Engineer: Which surface does this 90-residue minibinder cover on coenzyme PQQ synthesis protein D (PqqD) from Desulfocapsa sulfexigens?

Target: MIIKTQVYKLSKDVLRQEIDGETVLLDMKSENYFGLNDVGSHVLEMLQDGSNLDSLVSHLLSIYEIGKQQLEIDITELLQQLLDAGLISPS

Starting binder: SLEALLEELIELRKEIGEEKMNKEMSKAFRMATRAYLGFEPREEGGEEEEEERLYNPNGRQAKIEDLNEGEVELVLKAVIQLFKKFKANQ

A model of the two together, with the target as the first chain:
């Protein structure tokens, strides 16, 4: 469950590379793949140093022309998927 | 082509030298080769369910041996980038 003000940080045990605007994550412990589009790639850049949902949304609104509510929903879903996969953790 | 990407990765490993590779590089190489060897080509594959929305950040999670062709290509390119960055810093 994602909490808006909780800081989350990308796990140290992932290989992250950006290819043509998409991100490839390889979880070196489980040997799973996780692929993200360009918006998800920006989220991962911010999660490298730690960010919460409010900060992610605020920053992405400055880059992309999309509605705040839809962005909050989409980023929450991404964070939840990453959390369930063990690729991010509360910091 | 996937074969060309794999050959590029193998050449980079030879140029760097296995003894200089750290643990992350060795595992990434093995994962990339497993992705390539585990891929089963499909014609048109089942149903690509749909185009992603332009701003939908959701990712797809899969085991390395269950990737589709485009995902295998991305993994090979990602590991090639890792090796190239390592080589450039030598």
């Amino acid at each position: 469950m994602i909490i808006k003000t909780q800081v989350y940080k990308l796990s140290k045990d992932v290989l992250r590379q950006e290819i043509d605007g998409e991100t490839v994550l390889l979880d070196m412990k489980s040997e799973n793949y996780f692929g993200l589009n360009d918006v998800g790639s920006h989220v991962l850049e911010m999660l490298q140093d730690g960010s919460n949902l409010d900060s992610l949304v605020s920053h992405l609104l400055s880059i992309y022309e999309i509605g705040k509510q839809q962005l909050e929903i989409d980023i929450t879903e991404l964070l939840q998927q990453l959390l369930d996969a063990g690729l991010i953790s509360p910091s | 082509s996937l074969e060309a990407l794999l050959e590029e990765l193998i050449e980079l490993r030879k140029e760097i030298g296995e003894e200089k590779m750290n643990k992350e590089m060795s595992k990434a190489f093995r994962m990339a080769t497993r992705a390539y060897l585990g891929f089963e080509p499909r014609e048109e594959g089942g149903e690509e369910e749909e185009e992603e929305r332009l701003y939908n950040p959701n990712g797809r999670q899969a085991k390395i041996e269950d990737l589709n062709e485009g995902e295998v290509e991305l993994v090979l390119k990602a590991v090639i980038q890792l090796f190239k960055k390592f080589k450039a810093n030598q």

Analyst: It covers a sheet, pairs with its edge strand and reaches the neighbouring helices. All structures and binding effects here are model predictions, so experiments could differ.

Engineer: Call the best binder so far the template. With arginine in place of its Leu74, does binding go down?

Analyst: No, predicted binding stays level, and the template stands. Leucine rests against target Ile19, whereas arginine touches target Val24, forms a salt bridge with Glu22 and hydrogen-bonds to Tyr33, apparently an even trade.

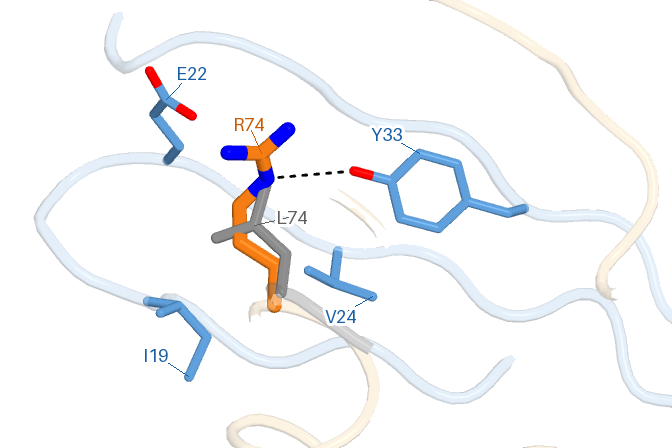
Arginine (orange) in place of Leu74 (gray), with target Ile19, Glu22, Val24 and Tyr33 in blue. Here and below, any dashes link polar atoms that lie close in one sampled model; only those that persist from model to model count as bonds in the text.

Engineer: In what direction, if any, does methionine in place of Gly59 move binding?

Analyst: Upward, by prediction, so this mutant becomes the template. Glycine, on the binder's strand, only grazes the target. Methionine reaches target Phe34, Leu36, Gln81 and Leu82, and covering that largely hydrophobic patch probably outweighs binder Met31 losing target Met28.

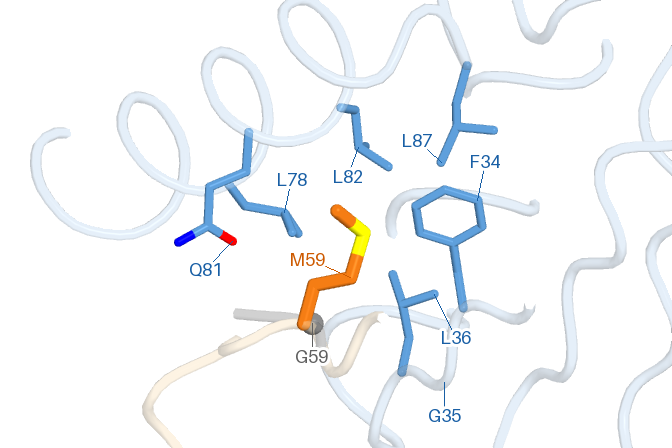
Methionine in place of Gly59, with target Phe34, Leu36, Gln81 and Leu82.

Engineer: Does isoleucine in place of Asn58 strengthen, weaken or preserve binding?

Analyst: Strengthens, by this estimate, and it is carried forward. In the template this loop asparagine makes little contact. Isoleucine forms a backbone hydrogen bond with target Asn37 and lies against target Leu78, which binder Met59 now also reaches, plausibly burying more nonpolar surface.

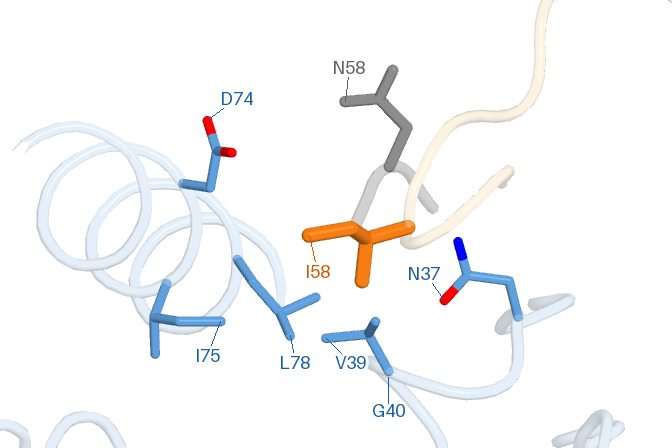
Isoleucine in place of Asn58, with target Asn37, Val39 and Leu78.

Engineer: With tyrosine in place of Ala62 and glutamate in place of Ala78, is binding weaker or stronger?

Analyst: Far weaker, the prediction says. Tyrosine keeps the backbone bond to target Tyr33 and adds packing there. Glutamate trades alanine's contacts with target Ile19 and Val24 for Leu15 and Arg16, while binder Ile64 loses its backbone bond to target Glu31. Extra bulk may shift the binder, but neither replacement can be blamed alone.

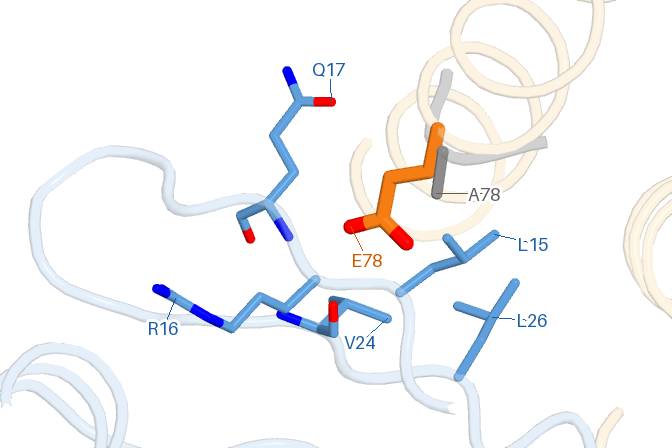
Glutamate in place of Ala78, with target Leu15, Arg16 and Gln17, the old binder overlaid on the new pose.

Engineer: Does glutamate in place of Lys85 impair binding?

Analyst: No, modelled binding is left intact, and lysine stays. Both hydrogen-bond to target Gln17, whose neutral amide can partner either charge.

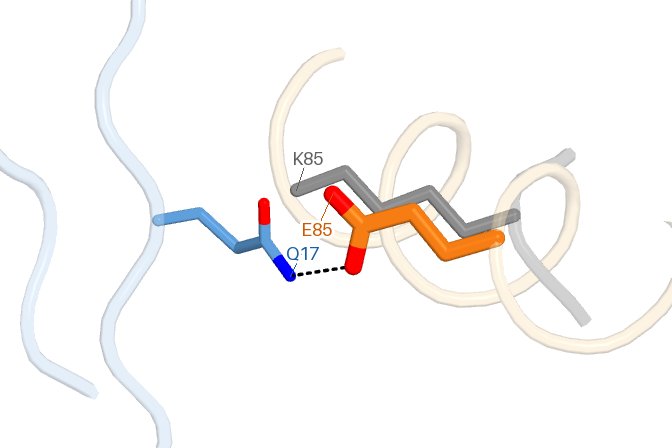
Glutamate in place of Lys85, with target Gln17.

Engineer: Might glutamate in place of Arg30, with asparagine in place of Lys63, bind more poorly?

Analyst: No, it is expected to bind better, and both enter the template. On the strand, lysine hardly meets the target, while asparagine hydrogen-bonds to the backbone of target Glu31. That may offset two apparent costs: glutamate puts a like charge near that same residue, where arginine has no steady contact, and binder Lys27 loses its hydrogen bond to target Met28. Neither replacement is tested alone.

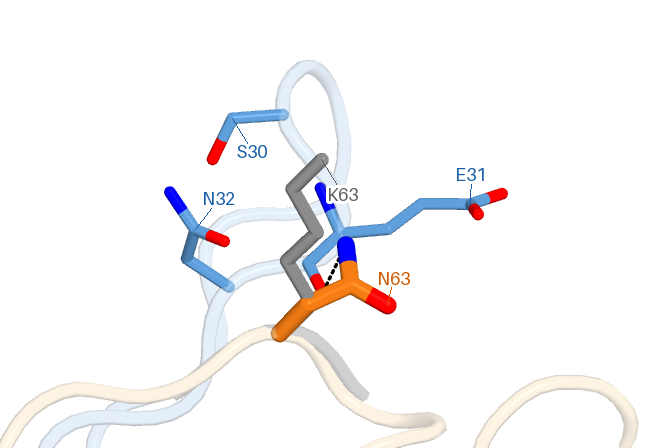
Asparagine in place of Lys63, with target Ser30, Glu31 and Asn32.

Engineer: With isoleucine in place of Leu67, does binding drop?

Analyst: No, it is predicted to stay level, and leucine remains. Either hydrophobic side chain lets this loop lean on target Tyr33.

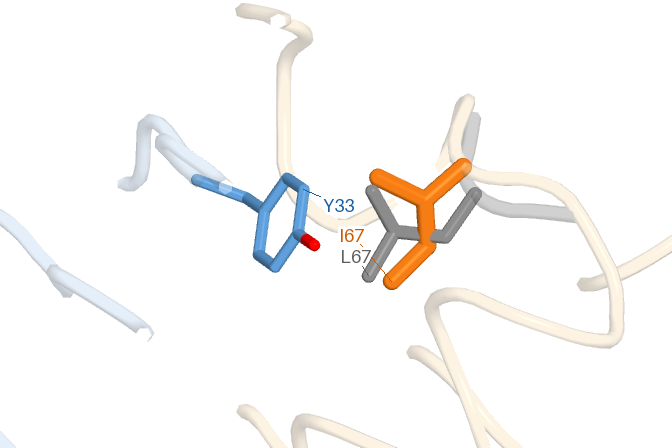
Isoleucine in place of Leu67, with target Tyr33.

Engineer: Which way, if any, does phenylalanine in place of Glu24 move binding?

Analyst: Sharply downward, by prediction. Glutamate, on the binder's second helix, only skims target Leu15 and Met28. The mutant cannot be placed reliably on the target, so contacts do not explain the loss.

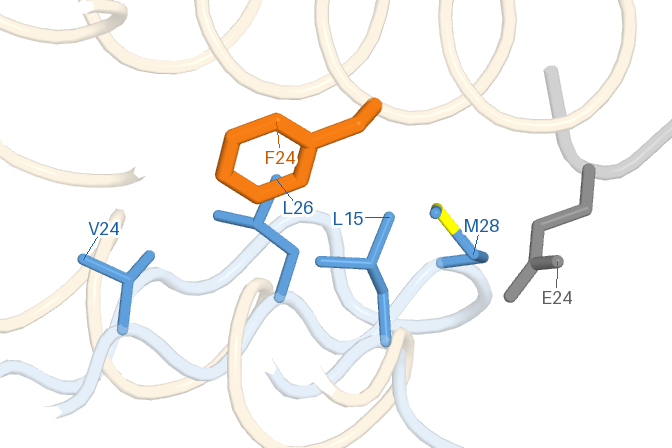
Phenylalanine in place of Glu24, overlaid on the template's pose, with target Leu15 and Met28.

Engineer: What is your estimate for leucine in place of Gln61?

Analyst: It weakens predicted binding. Leucine keeps this strand position's contact with target Phe34 and adds Asn32, so the contacts give no clear reason.

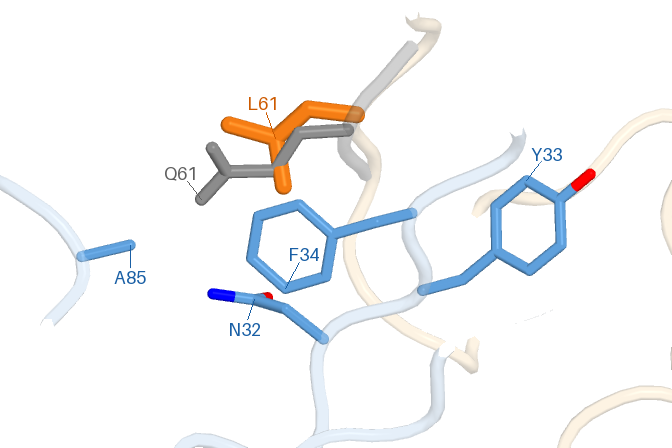
Leucine in place of Gln61, with target Asn32 and Phe34.

Engineer: Would glutamate in place of Pro57, with phenylalanine in place of Leu82, bind weaker or stronger?

Analyst: Much weaker, as modelled. In the template, proline brushes target Asn37 and leucine sits against target Leu15. The mutant has no trustworthy bound structure, leaving the cause and each replacement's share unclear.

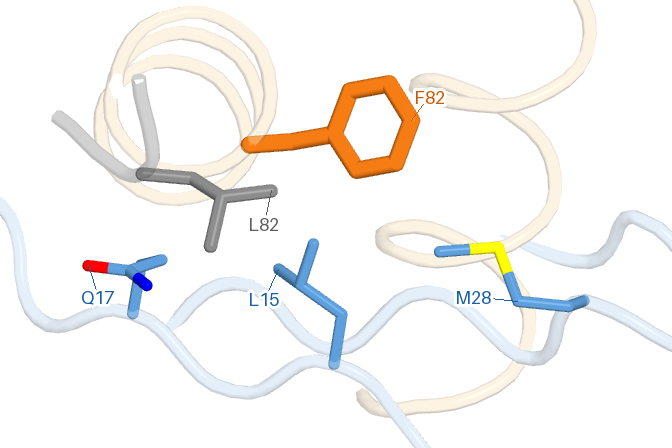
Phenylalanine in place of binder Leu82, overlaid on the template's pose, with target Leu15, Gln17 and Met28.

Engineer: Does isoleucine in place of Met31 impair binding?

Analyst: No, computed binding holds, and methionine stays. From the second helix it touches target Leu26, Met28 and Glu31. The shorter isoleucine keeps only Met28, suggesting the other contacts add little.

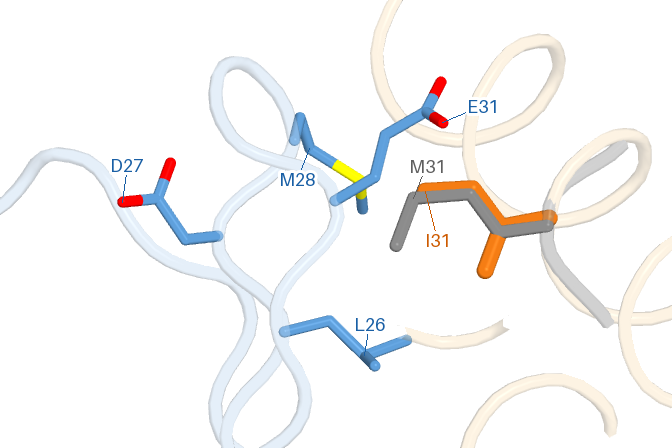
Isoleucine in place of Met31, with target Leu26, Met28 and Glu31.

Engineer: Might arginine in place of Lys77 bind more poorly?

Analyst: No, similar binding is expected, so the template is unchanged. Both lie against target Ile19. Arginine adds a salt bridge to target Asp20, perhaps worth little because water competes for those charges.

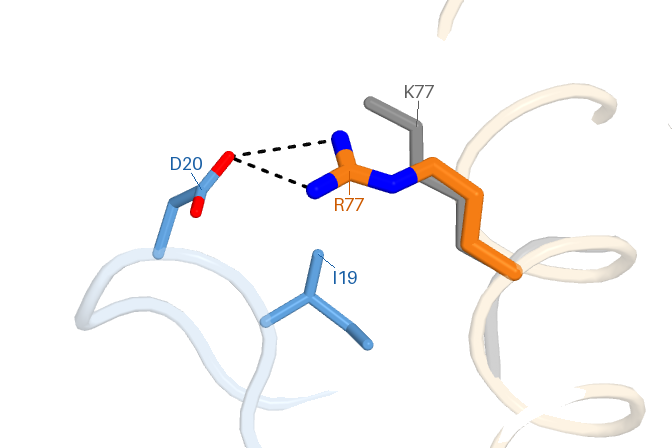
Arginine in place of Lys77, with target Ile19 and Asp20.

Engineer: With histidine in place of Pro57, does binding go down?

Analyst: Yes, predicted binding falls steeply. Proline scarcely contacts target Asn37, and the mutant has no dependable placement. Both mutants lacking this proline fare badly, so its rigid ring may shape the binder's loop.

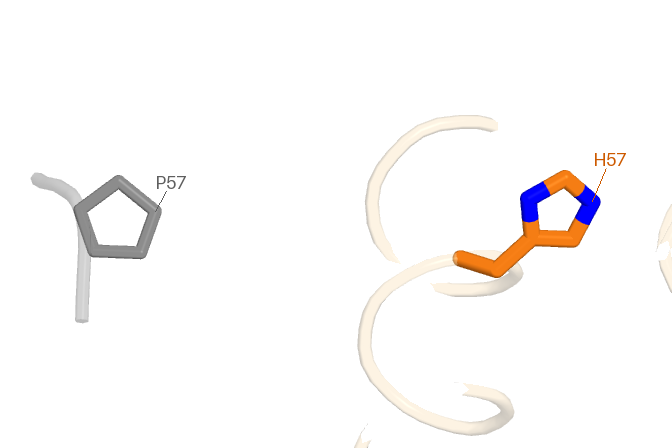
Histidine in place of Pro57, overlaid on the template's pose, with no target residue near enough to draw.

Engineer: In what direction does phenylalanine in place of Ile58 move binding?

Analyst: Predicted binding stays put, and isoleucine is retained. Both bond to the backbone of target Asn37 and touch Val39, Asp74 and Leu78. The ring also reaches target Leu71 and Ile75, but isoleucine apparently covers enough already.

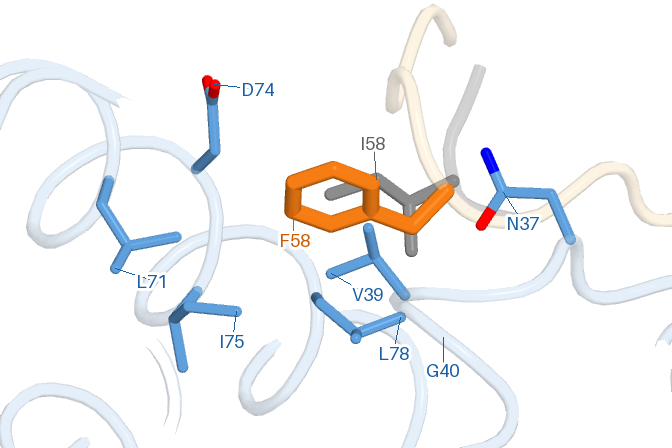
Phenylalanine in place of Ile58, with target Val39, Leu71, Ile75 and Leu78.

Engineer: Do proline in place of binder Gln81 and isoleucine in place of binder Leu82 strengthen, weaken or preserve binding?

Analyst: They preserve it, by this estimate, and neither is adopted. Isoleucine keeps the contact with target Leu15. Proline gives up hydrogen bonds to target Gln17 and Glu18, and binder Lys85 loses its own to Gln17, so these bonds seem dispensable.

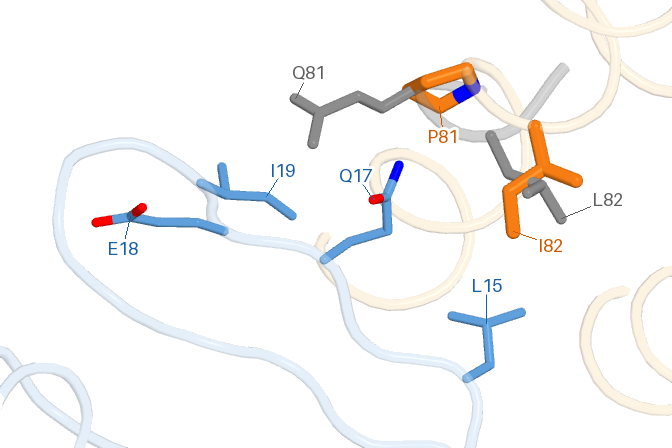
Proline in place of binder Gln81 and isoleucine in place of Leu82, with target Leu15, Gln17 and Glu18.

Engineer: Would glycine in place of Gln61 bind weaker or stronger?

Analyst: Probably neither: the predictions are roughly equal, and glutamine stays. Glycine loses most of the contact with target Phe34. Leucine's earlier setback here therefore seems a cost of leucine itself, more than of losing glutamine.

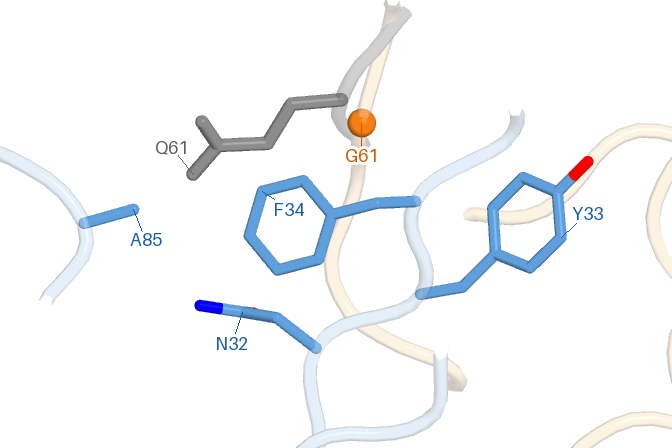
Glycine in place of Gln61, with target Tyr33 and Phe34.

Engineer: Do serine in place of Ile58 and leucine in place of Ala62 impair binding?

Analyst: Yes, modelled binding is badly impaired. Serine hydrogen-bonds to target Asn37 but abandons Val39, Asp74 and Leu78, and binder Met59 loses Leu78 too. Leucine keeps alanine's backbone bond and presses against target Tyr33, Phe34 and Gly35, like the earlier tyrosine. Lost hydrophobic cover, crowding at the strand, or both could be responsible.

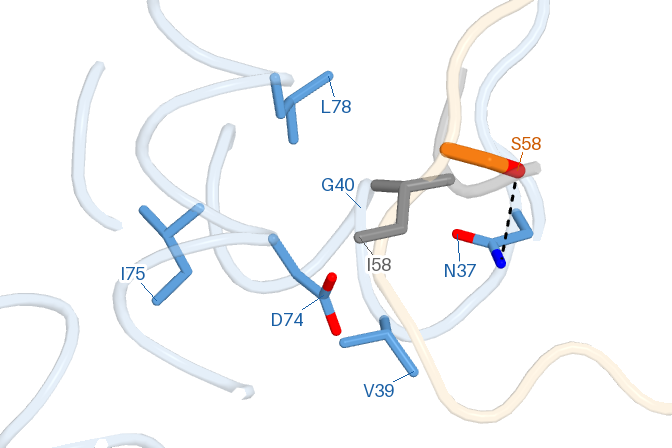
Serine in place of Ile58, with target Asn37, Val39, Asp74 and Leu78.

Engineer: Might alanine in place of Leu67 bind more poorly?

Analyst: Yes, far poorer binding is expected. Alanine loses the contact with target Tyr33. Since isoleucine is tolerated, this position probably needs enough hydrophobic bulk to reach the ring.

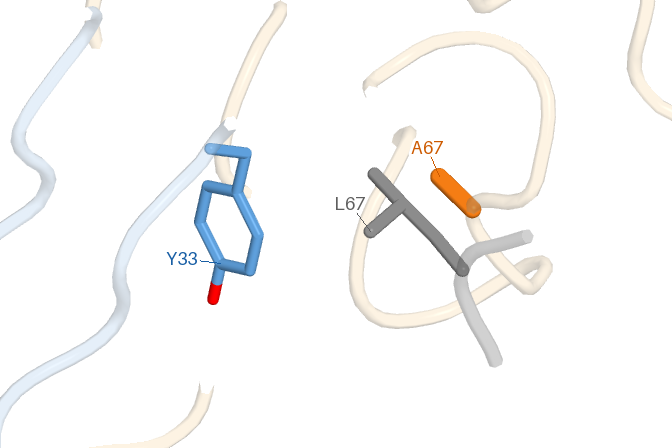
Alanine in place of Leu67, with target Tyr33.

Engineer: Which design comes out best overall?

Analyst: The template with methionine in place of Gly59, isoleucine in place of Asn58, glutamate in place of Arg30 and asparagine in place of Lys63. It is predicted to bind far better than the start, with a confidently modelled interface.

Final binder: SLEALLEELIELRKEIGEEKMNKEMSKAFEMATRAYLGFEPREEGGEEEEEERLYNPIMRQANIEDLNEGEVELVLKAVIQLFKKFKANQ

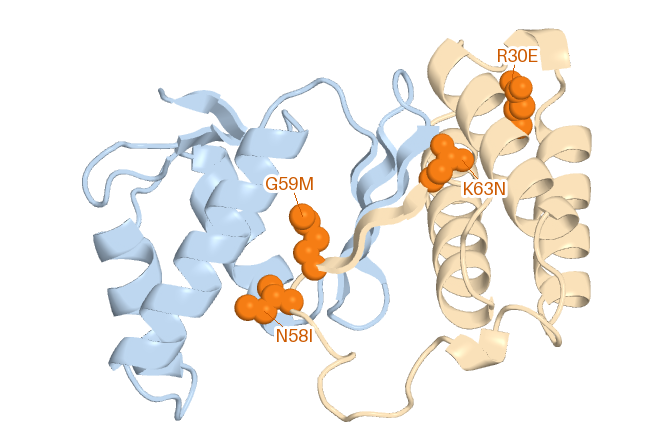
The final complex, target pale blue and binder pale orange, with the changed side chains as orange spheres.

Engineer: What does this target want from a binder?

Analyst: The predictions favor backbone pairing from binder positions 58, 60, 62 and 64 to target Asn37, Gly35, Tyr33 and Glu31. Around that pairing they favor sizeable hydrophobic side chains: isoleucine or phenylalanine at 58 against target Val39 and Leu78, methionine at 59 against target Phe34 and Leu36, and leucine or isoleucine at 67 against target Tyr33. Binder Asn63 and Glu30 are favored as a pair, while extra salt bridges from the third helix bring no clear gain.

They argue against replacing binder Pro57, shrinking Leu67 to alanine, or putting phenylalanine at 24 or leucine at 61. Bulk at 62, glutamate at 78 and serine at 58 also look risky, though that evidence comes only from paired replacements.